Target, a plasmid stabilization protein from unclassified Acidobacteriota (possibly one domain of it): MNVSEPASLELTEAVRWYEERRPGWGSRLFDSVTDALTLIEAYSEIGSVRQGPFSARQFRVRGFPYVIVYRVRSDDIYVVAVAHTSRRPGYWSHRD

Starting nanobody (VHH): QVQLQESGGGLVQAGGSLRVSCAASGRTFSIAGMAWFRQAPGKEREFLAAMNFIGSTEYGDSVRGRFTISRDYAKNSVDLQLDGLRPEDTAVYYCAASLRLDITTSEEDYDYWGQGTQVTVSS

Predicted starting complex, target first:
């Protein structure tokens, strides 16, 4: 599973945002994201299929308003975004 | 699942420098917390350095100011620059990884380990 640079930056920003507002919440978000990624790696089809040309899947991060957007590729899983649920749906659709 | 392979060990004279590298393969390296430990014969593993996902670092007291951890996301590697080496630094150096943000000095909290690379410091 490869986490894309844009997805990594989104996670970094989210972790710092939560930690600044409430100590320990950045760590909780990070743990919930890594739990989600562990499940996706074990069960690549666990996320809901998004309609569109990329066959992207979405999986909700437990306890936080984020979804993991990912694609199952021939040799791995590619994490396209760590998307806040308030963002415009599909804003990441131009990401490779 | 992170797979780790150390390299860069070898023989070096006291006072010298060496750079050990940890090449990561697998799926979640870019978000993993990474650490270096070492183990000399007959001793327990000793924490040396760690860097979490957001770039925070921690160093063991015996190496603070001499060793520097760095991370190359483009090469999927984590390096430990070893400066001011002493014969007491002779050990097998291990890379470790965890999918946690919190930095820990306890080996039990790291889920993924490399095979180790030998560093030998001669007087």
């Amino acid at each position: 599973m490869n986490v894309s640079e844009p997805a990594s930056l989104e996670l970094t920003e989210a972790v710092r945002w939560y930690e600044e507002r409430r100590p320990g919440w950045g760590s909780r978000l990070f743990d919930s994201v890594t739990d989600a990624l562990t499940l996706i790696e074990a069960y690549s089809e666990i996320g809901s299929v998004r309609q569109g040309p990329f066959s992207a899947r979405q999986f909700r991060v437990r306890g936080f308003p984020y979804v993991i957007v990912y694609r199952v590729r021939s040799d791995d899983i590619y994490v396209v975004a760590v998307a806040h649920t308030s963002r415009r749906p599909g804003y990441w659709s131009h990401r490779d | 699942q992170v797979q780790l392979q150390e390299s860069g060990g070898g023989l070096v004279q006291a006072g010298g420098s060496l750079r050990v590298s940890c090449a990561a393969s697998g799926r979640t390296f870019s978000i993993a917390g990474m650490a270096w430990f070492r183990q000399a014969p007959g001793k327990e593993r000793e924490f040396l350095a760690a860097m979490n996902f957001i770039g925070s670092t921690e160093y063991g007291d015996s190496v603070r100011g001499r060793f520097t951890i760095s991370r190359d996301y483009a090469k999927n590697s984590v390096d430990l620059q070893l400066d001011g080496l002493r014969p007491e630094d002779t050990a097998v150096y291990y890379c470790a990884a965890s999918l946690r943000l919190d930095i820990t000095t306890s080996e039990e909290d790291y889920d993924y380990w490399g095979q180790g690379t030998q560093v030998t410091v001669s007087s």

The site was mostly helical, spanning target Ser8 to Arg16 and Ser27 to Glu41, with a loop at Met1 to Val3. It mixed hydrophobic residues (Val3, Leu11, Val15, Phe30) with acidic ones (Asp31, Asp35, Glu41). Initially the nanobody's CDR1 lay against the target's N-terminus, CDR2 covered the first helical stretch, and CDR3 met Ser27, Phe30 and Thr34 in the second. Both chains are numbered sequentially, without an antibody numbering scheme.

Binding was never measured; all structures and outcomes here were computed by structure prediction.

## Variant 1

Scoring of Arg27→Lys and Ile31→Leu in CDR1, with Asp102→Ser and Thr104→Tyr in CDR3, placed the variant above the starting design in predicted binding. All four were carried forward.

Lys27 kept arginine's contact with target Met1 but lost those with Asp75 and Asp76. Residue 31 stayed on target Val3 and exchanged Phe30 for Leu11. Ser102 only grazed target Ser27, where aspartate had hydrogen-bonded, and position 104 remained out of contact. Nearby, binder Arg100 gained packing on target Asp31 and a salt bridge to Asp35, while binder Leu101 gained a backbone hydrogen bond to Asp31. Removing a negative charge near these acids may have helped, though no mutation was isolated.

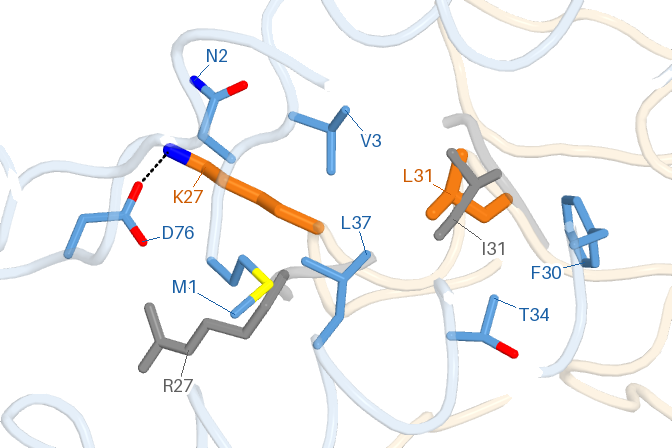
Arg27→Lys and Ile31→Leu near target Met1, Val3 and Phe30, with old side chains in gray, new ones in orange and target residues in blue. Only one of the repeated predictions is pictured each time, with dashes for its possible hydrogen bonds; the description keeps to bonds found in a majority of the models.

## Variant 2

With Leu31→Phe in CDR1 and Phe53→Leu in CDR2, the binder was expected to bind far less tightly. No reliable pose emerged. Leu31 had packed against target Val3 and Leu11, and Phe53 against Leu11, Thr12 and Phe30. Both mutations preserved hydrophobic character, which suggested that size and shape mattered at one or both positions.

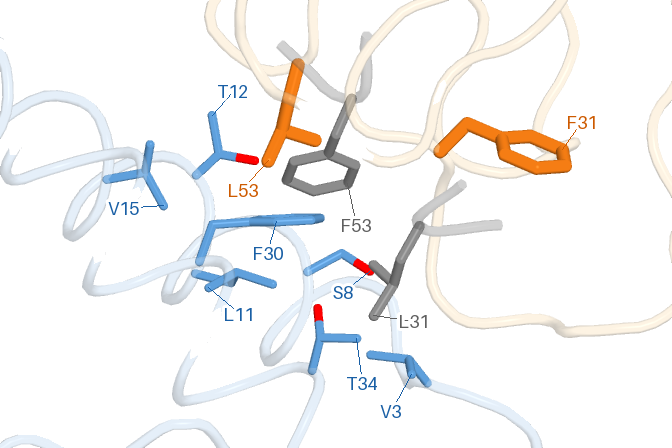
Phe53→Leu and Leu31→Phe with target Val3, Leu11, Thr12 and Phe30.

## Variant 3

Against the running best, Leu101→Phe in CDR3 likely won on predicted binding, and it was kept. Phenylalanine retained leucine's packing on target Ser27 and Phe30 and the backbone hydrogen bond to Asp31, and also reached Val15. Binder Leu31 picked up target Phe30 as well. The gain belonged to this single mutation, probably because the larger, flat ring spanned hydrophobic surface on both helical stretches.

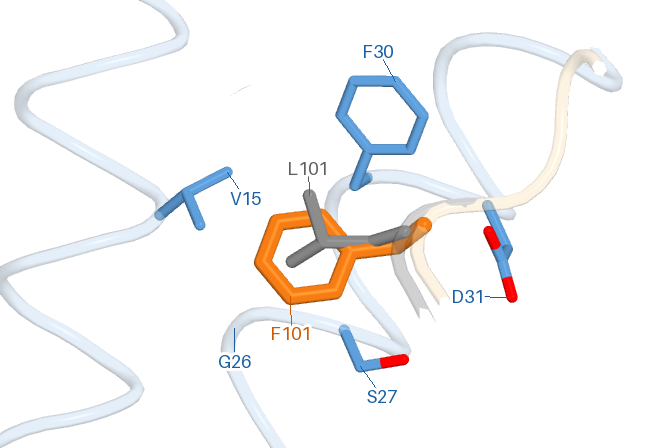
Leu101→Phe among target Val15, Ser27, Phe30 and Asp31.

## Variant 4

Scoring of Phe29→Met in CDR1 and Arg100→Lys in CDR3 put predicted binding far below the running best. Lysine kept the salt bridge to target Asp35 but lost arginine's packing on Asp31 and hydrogen bond to Thr34. Arginine's broad guanidinium group can serve several partners more readily than lysine's amine. Neither residue at 29 made steady target contact, although replacing the ring may have disturbed the loop itself.

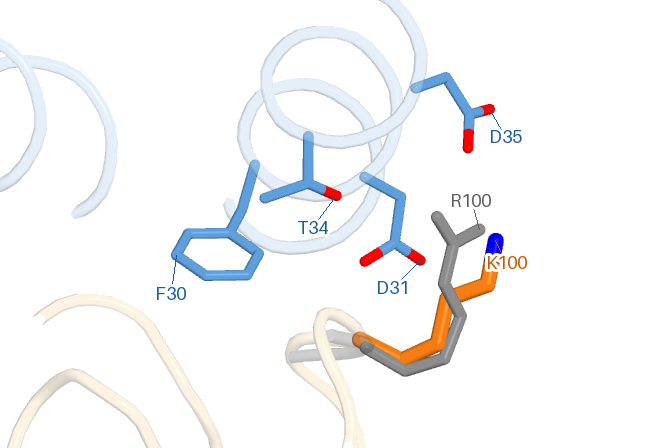
Arg100→Lys beside target Asp31, Thr34 and Asp35.

## Variant 5

With Phe29→Leu in CDR1 and Ser102→Gly in CDR3, the binder was expected to bind much more weakly. Position 29 again stayed off the target, glycine gave up a marginal touch on target Ser27, and binder Ile54 gained packing on target Arg16. These contacts did not explain the drop. Phe29 may have supported CDR1 from within, or glycine may have loosened CDR3.

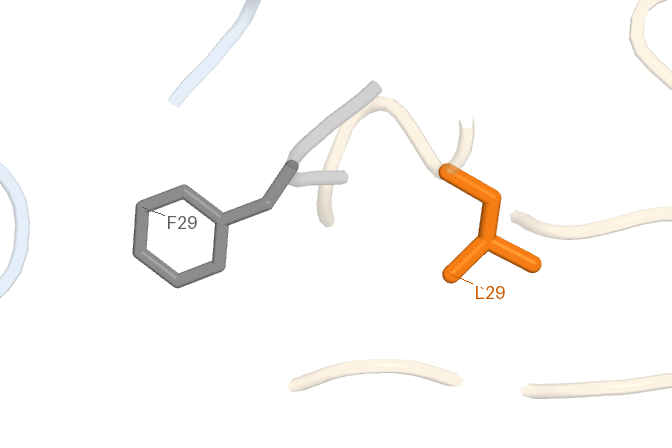
Phe29→Leu, with the old binder laid onto the new pose and no target residue close enough to draw.

## Variant 6

Against the running best, the CDR2 pair Ile54→Leu and Ser56→Asp likely came out ahead on predicted binding. Both were carried forward. Ile54 had made a backbone hydrogen bond to target Arg16, whereas Leu54 packed against Val15 and Arg16. Leucine branches farther from the backbone, which may have suited the valine and the arginine's aliphatic stem. Position 56 had no steady contact before or after, but a contribution from its new charge could not be excluded.

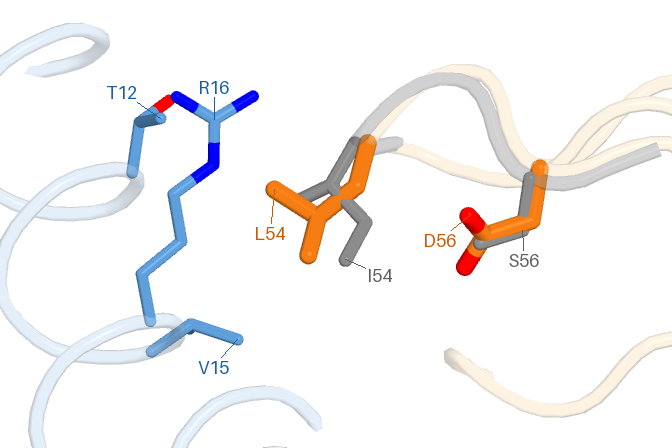
Ile54→Leu and Ser56→Asp near target Thr12, Val15 and Arg16.

## Variant 7

Scoring of Ser30→Phe in CDR1 and Ile103→Leu in CDR3 left the variant far below the running best in predicted binding. Unlike serine, the new ring reached target Val3 and Ser8, while position 103 stayed out of contact. Elsewhere, binder Leu99 lost its packing on target Thr34, and binder Gln1 lost a backbone hydrogen bond to target Glu41. A shift in CDR3 may have outweighed the added contact, but the two mutations were not separated.

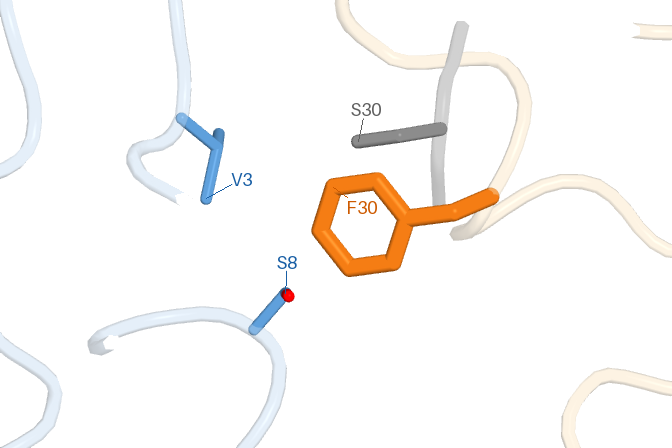
Ser30→Phe next to target Val3 and Ser8.

## Variant 8

With Lys27→Ser in CDR1, Phe53→Gln and Leu54→Ile in CDR2, and Leu99→Ile in CDR3, the binder was expected to bind far less tightly. The complex could not be modelled with confidence. Lys27 had contacted target Asn2, Leu54 had covered Val15 and Arg16, and Leu99 had packed and hydrogen-bonded at Thr34. Taking the Phe53 ring off target Leu11 and Phe30 was a plausible cause, as in variant 2, but it was only one of four changes.

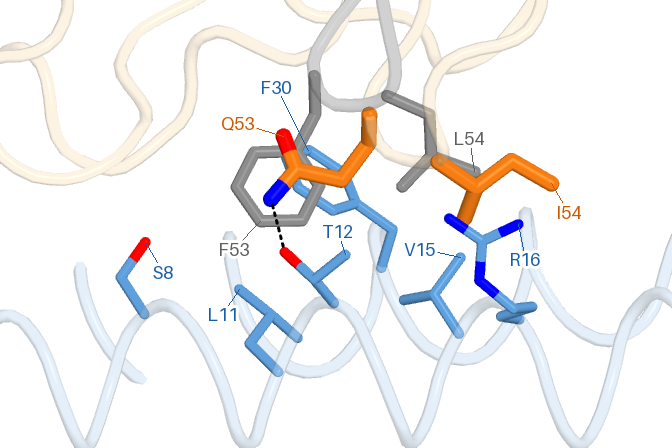
Leu54→Ile and Phe53→Gln with target Leu11, Thr12, Val15, Arg16 and Phe30.

## Variant 9

Against the running best, Lys27→Arg (CDR1), Asp56→Lys (CDR2), Ser98→Val and Phe101→Pro (both CDR3) likely lost heavily on predicted binding. The pose became uncertain. Positions 56 and 98 had made no steady contact, and Lys27 had touched only target Asn2. Proline at 101 was the clearest suspect, since it removed the ring lying on target Val15, Ser27 and Phe30 and has no backbone NH to donate.

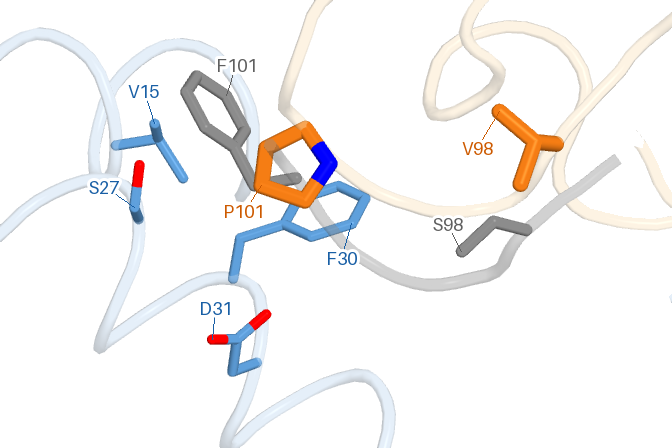
Phe101→Pro and Ser98→Val with target Val15, Ser27, Phe30 and Asp31.

## Variant 10

Scoring of Lys27→Arg and Thr28→Phe, both in CDR1, placed predicted binding about level with the running best, which stayed unchanged. Arg27 left target Asn2 and formed a salt bridge with Glu41. Phe28 kept threonine's contact with target Met1 and added Leu37, while binder Leu99 lost its packing on target Thr34. The new contacts at this edge brought no net benefit, perhaps because the CDR3 loss offset them.

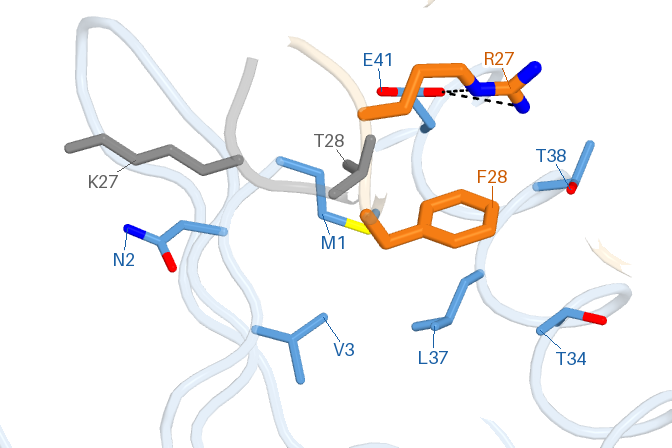
Thr28→Phe and Lys27→Arg near target Met1, Asn2, Leu37 and Glu41.

## Variant 11

With Arg100→Tyr and Phe101→Gln in CDR3, the binder was expected to bind much less tightly, and it had no dependable pose. Tyrosine could not replace arginine's salt bridge to target Asp35, and glutamine offered a polar amide where a ring had covered target Val15 and Phe30. Either mismatch could have been enough.

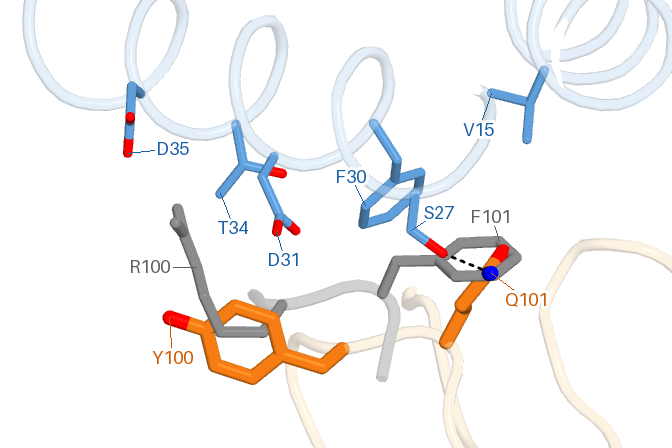
Phe101→Gln and Arg100→Tyr with target Val15, Phe30, Asp31 and Asp35.

## Variant 12

Against the running best, Leu54→Ser in CDR2 with Arg100→Lys in CDR3 likely lost on predicted binding. Serine scarcely reached target Val15 and gave up the packing on Arg16. Lys100 held target Asp31 and Asp35 but, as in variant 4, lacked the hydrogen bond to Thr34. The bond from binder Gln1 to target Glu41 also disappeared. The milder loss here hinted that Phe29→Met had contributed in variant 4.

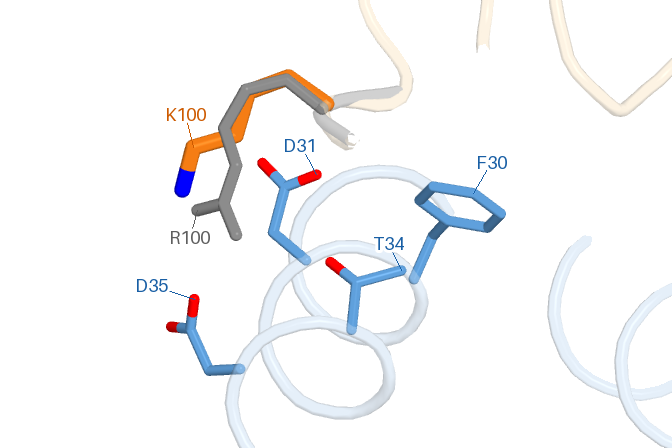
Arg100→Lys facing target Asp31, Thr34 and Asp35.

## Variant 13

Scoring of Ser30→Phe and Ala32→Tyr in CDR1 put the variant above the running best in predicted binding, and both were kept. The ring at 30 again added packing on target Val3 and Ser8, while neither alanine nor tyrosine at 32 made steady contact. Binder Gln1 again lost its bond to target Glu41, so that bond appeared dispensable.

Ser30→Phe had now given opposite outcomes on the same background, depending on its partner. Ile103→Leu may have been harmful in variant 7, Tyr32 may have helped by shaping the loops, or both.

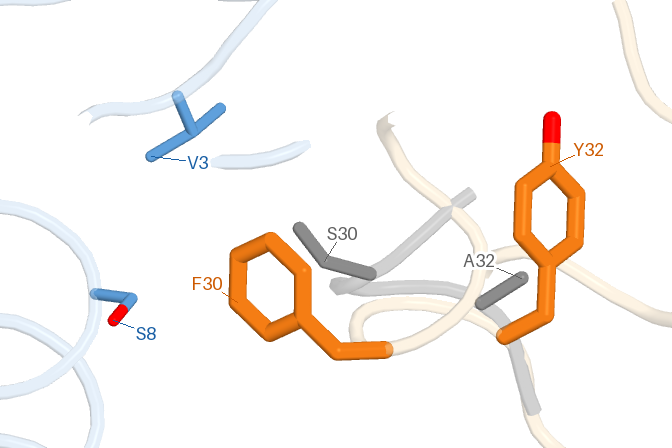
Ser30→Phe and Ala32→Tyr near target Val3 and Ser8.

## Variant 14

With Thr28→Met in CDR1 and Phe101→Pro in CDR3, the binder was expected to bind far more weakly. Met28 added target Leu37 to the existing Met1 contact. Pro101 still touched target Ser27 and Phe30 but lost Val15 and the backbone hydrogen bond to Asp31.

Other contacts rearranged. Binder Lys27 moved from target Asn2 to a salt bridge with Glu41, target Thr12 passed from binder Phe53 to Leu54, and binder Leu99 lost its backbone bond to target Thr34. The gains at the edge apparently could not compensate for a weakened CDR3.

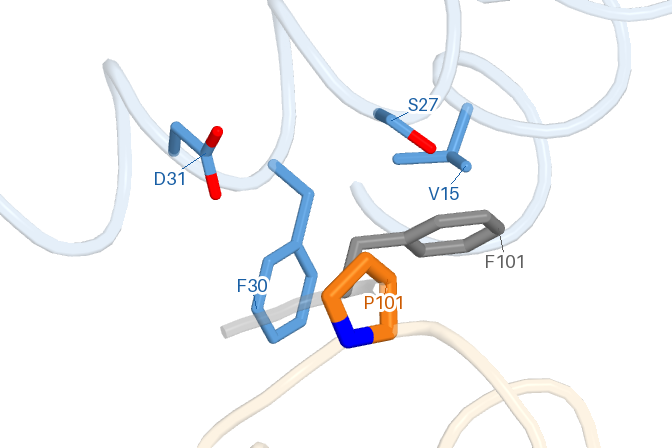
Phe101→Pro among target Val15, Ser27, Phe30 and Asp31.

## Variant 15

Against the running best, Phe101→Ile alone in CDR3 likely lost by a wide margin on predicted binding. Isoleucine kept target Ser27 and Phe30 but lost Val15 and the backbone bond to Asp31. Its neighbours suffered too: binder Leu99 lost its backbone bond to target Thr34, and Arg100 lost its packing and a salt bridge at target Asp31. Hydrophobicity was not enough; the shorter, β-branched side chain probably changed how the whole loop sat.

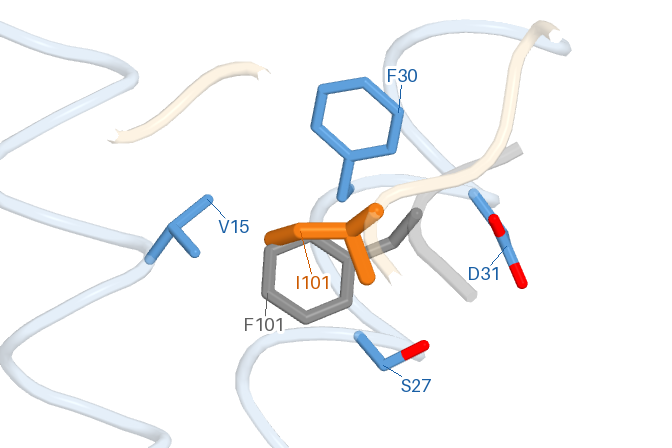
Phe101→Ile with target Val15, Ser27, Phe30 and Asp31.

## Variant 16

Scoring of Phe101→Tyr and Ser102→Gly in CDR3 placed predicted binding below the running best. Tyrosine preserved all of phenylalanine's contacts, consistent with a ring suiting this spot. Glycine lost serine's light touch on target Ser27, and binder Arg100 lost its salt bridge to target Asp31. The cost could have come from the added hydroxyl or from a more flexible backbone, as Gly102 had also appeared in variant 5.

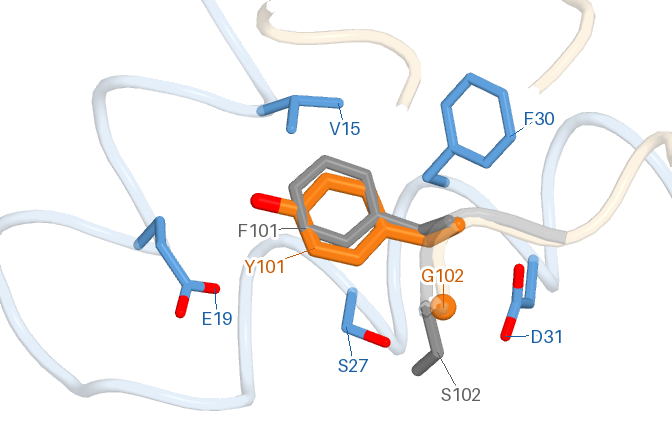
Phe101→Tyr and Ser102→Gly near target Val15, Glu19, Ser27, Phe30 and Asp31.

## Variant 17

With Phe30→Pro in CDR1 and Phe101→Lys in CDR3, the binder was expected to bind far less tightly. No trustworthy pose was found. Proline removed the ring that had lain on target Val3 and Ser8 and restricted the loop's backbone. Lysine brought a charge to the position facing target Val15 and Phe30, probably a poor match for that nonpolar surface.

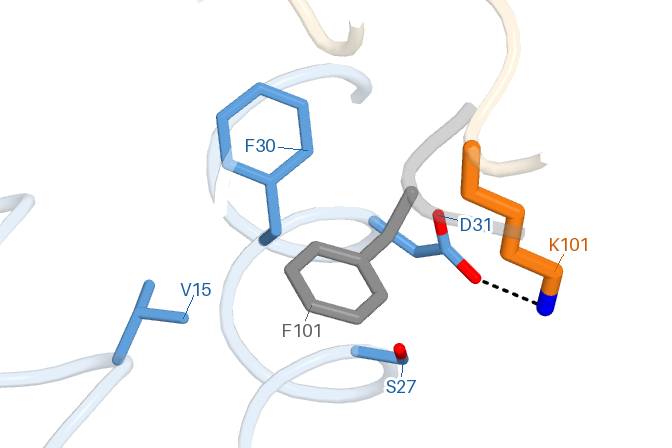
Phe101→Lys with target Val15, Ser27, Phe30 and Asp31.

## Variant 18

Against the running best, Leu31→Ile (CDR1), Leu54→Lys (CDR2), Arg100→Tyr and Phe101→Asn (both CDR3) likely fell far behind on predicted binding. The binder could not be placed reliably. Leu31 and Phe101 had packed on target Phe30, Leu54 on Val15 and Arg16, and Arg100 had paired with Asp31 and Asp35. The variant removed both that charge pairing and the ring at 101, and lysine may have been repelled by target Arg16. No single cause could be assigned.

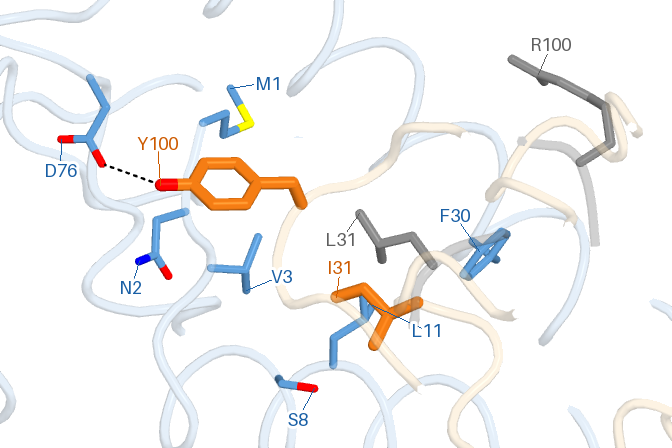
Leu31→Ile and Arg100→Tyr, with target Met1, Val3, Leu11 and Phe30 among the residues drawn.

## Variant 19

Scoring of Phe30→Trp in CDR1 and Leu99→Asn in CDR3 left predicted binding below the running best. Tryptophan kept target Val3 and Ser8 and added Leu11. Asn99 retained the backbone hydrogen bond to target Thr34 and also packed against it. The contacts did not account for the loss, though a crowded indole or a partly buried amide might have.

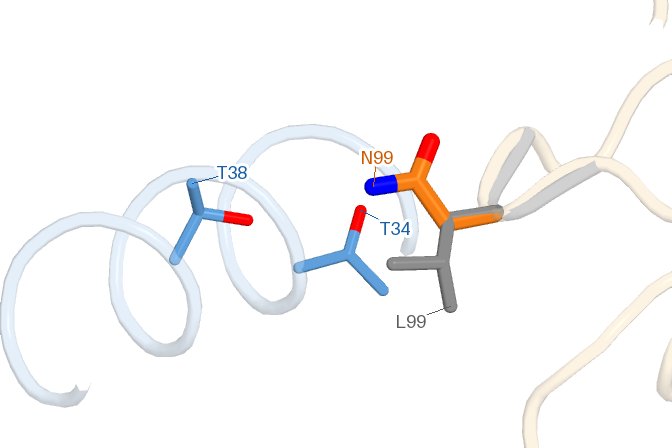
Leu99→Asn beside target Thr34 and Thr38.

## The resulting design

The best design overall came from variant 13: QVQLQESGGGLVQAGGSLRVSCAASGKTFFLYGMAWFRQAPGKEREFLAAMNFLGDTEYGDSVRGRFTISRDYAKNSVDLQLDGLRPEDTAVYYCAASLRFSIYTSEEDYDYWGQGTQVTVSS

It carried Arg27→Lys, Ser30→Phe, Ile31→Leu, Ala32→Tyr, Ile54→Leu, Ser56→Asp, Leu101→Phe, Asp102→Ser and Thr104→Tyr. It was predicted to bind far better than the starting nanobody, with a confidently modelled interface.

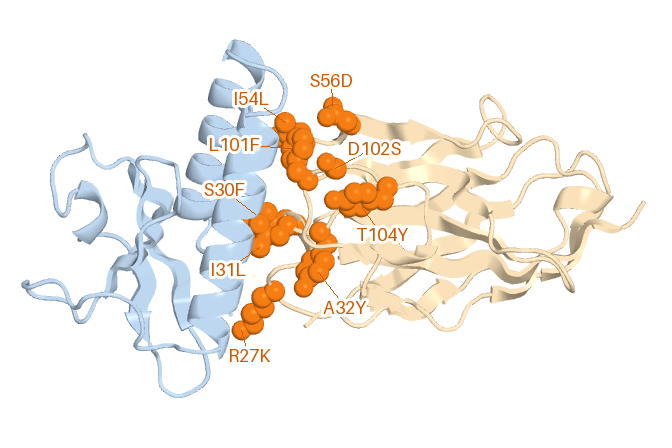
The final complex, with the target in pale blue, the binder in pale orange and side chains that differ from the start as orange spheres.

## What the target wanted

The predictions favored a binder that covered the hydrophobic surface around target Leu11, Val15 and Phe30. The firmest evidence was for phenylalanine at binder position 101, which beat both leucine and isoleucine in single mutations. Binder Phe53, Leu54 and Leu31 completed that cover, and a phenylalanine at 30 extended it to target Val3 and Ser8, though these were only tested in combinations. Beside this patch, the predictions favored arginine at 100 for target Asp31 and Asp35, with the backbone at binder positions 99 and 101 hydrogen-bonded to target Thr34 and Asp31.

The mutations to avoid, on these predictions, were proline, β-branched, charged or small polar residues at 101, and replacements of Phe53 or Arg100. Variants that altered binder Phe29 or Ile103, or put glycine at 102, also fared worse, although those positions made little or no target contact. Extra contacts from binder positions 27 and 28 to target Leu37 and Glu41 brought no net predicted gain.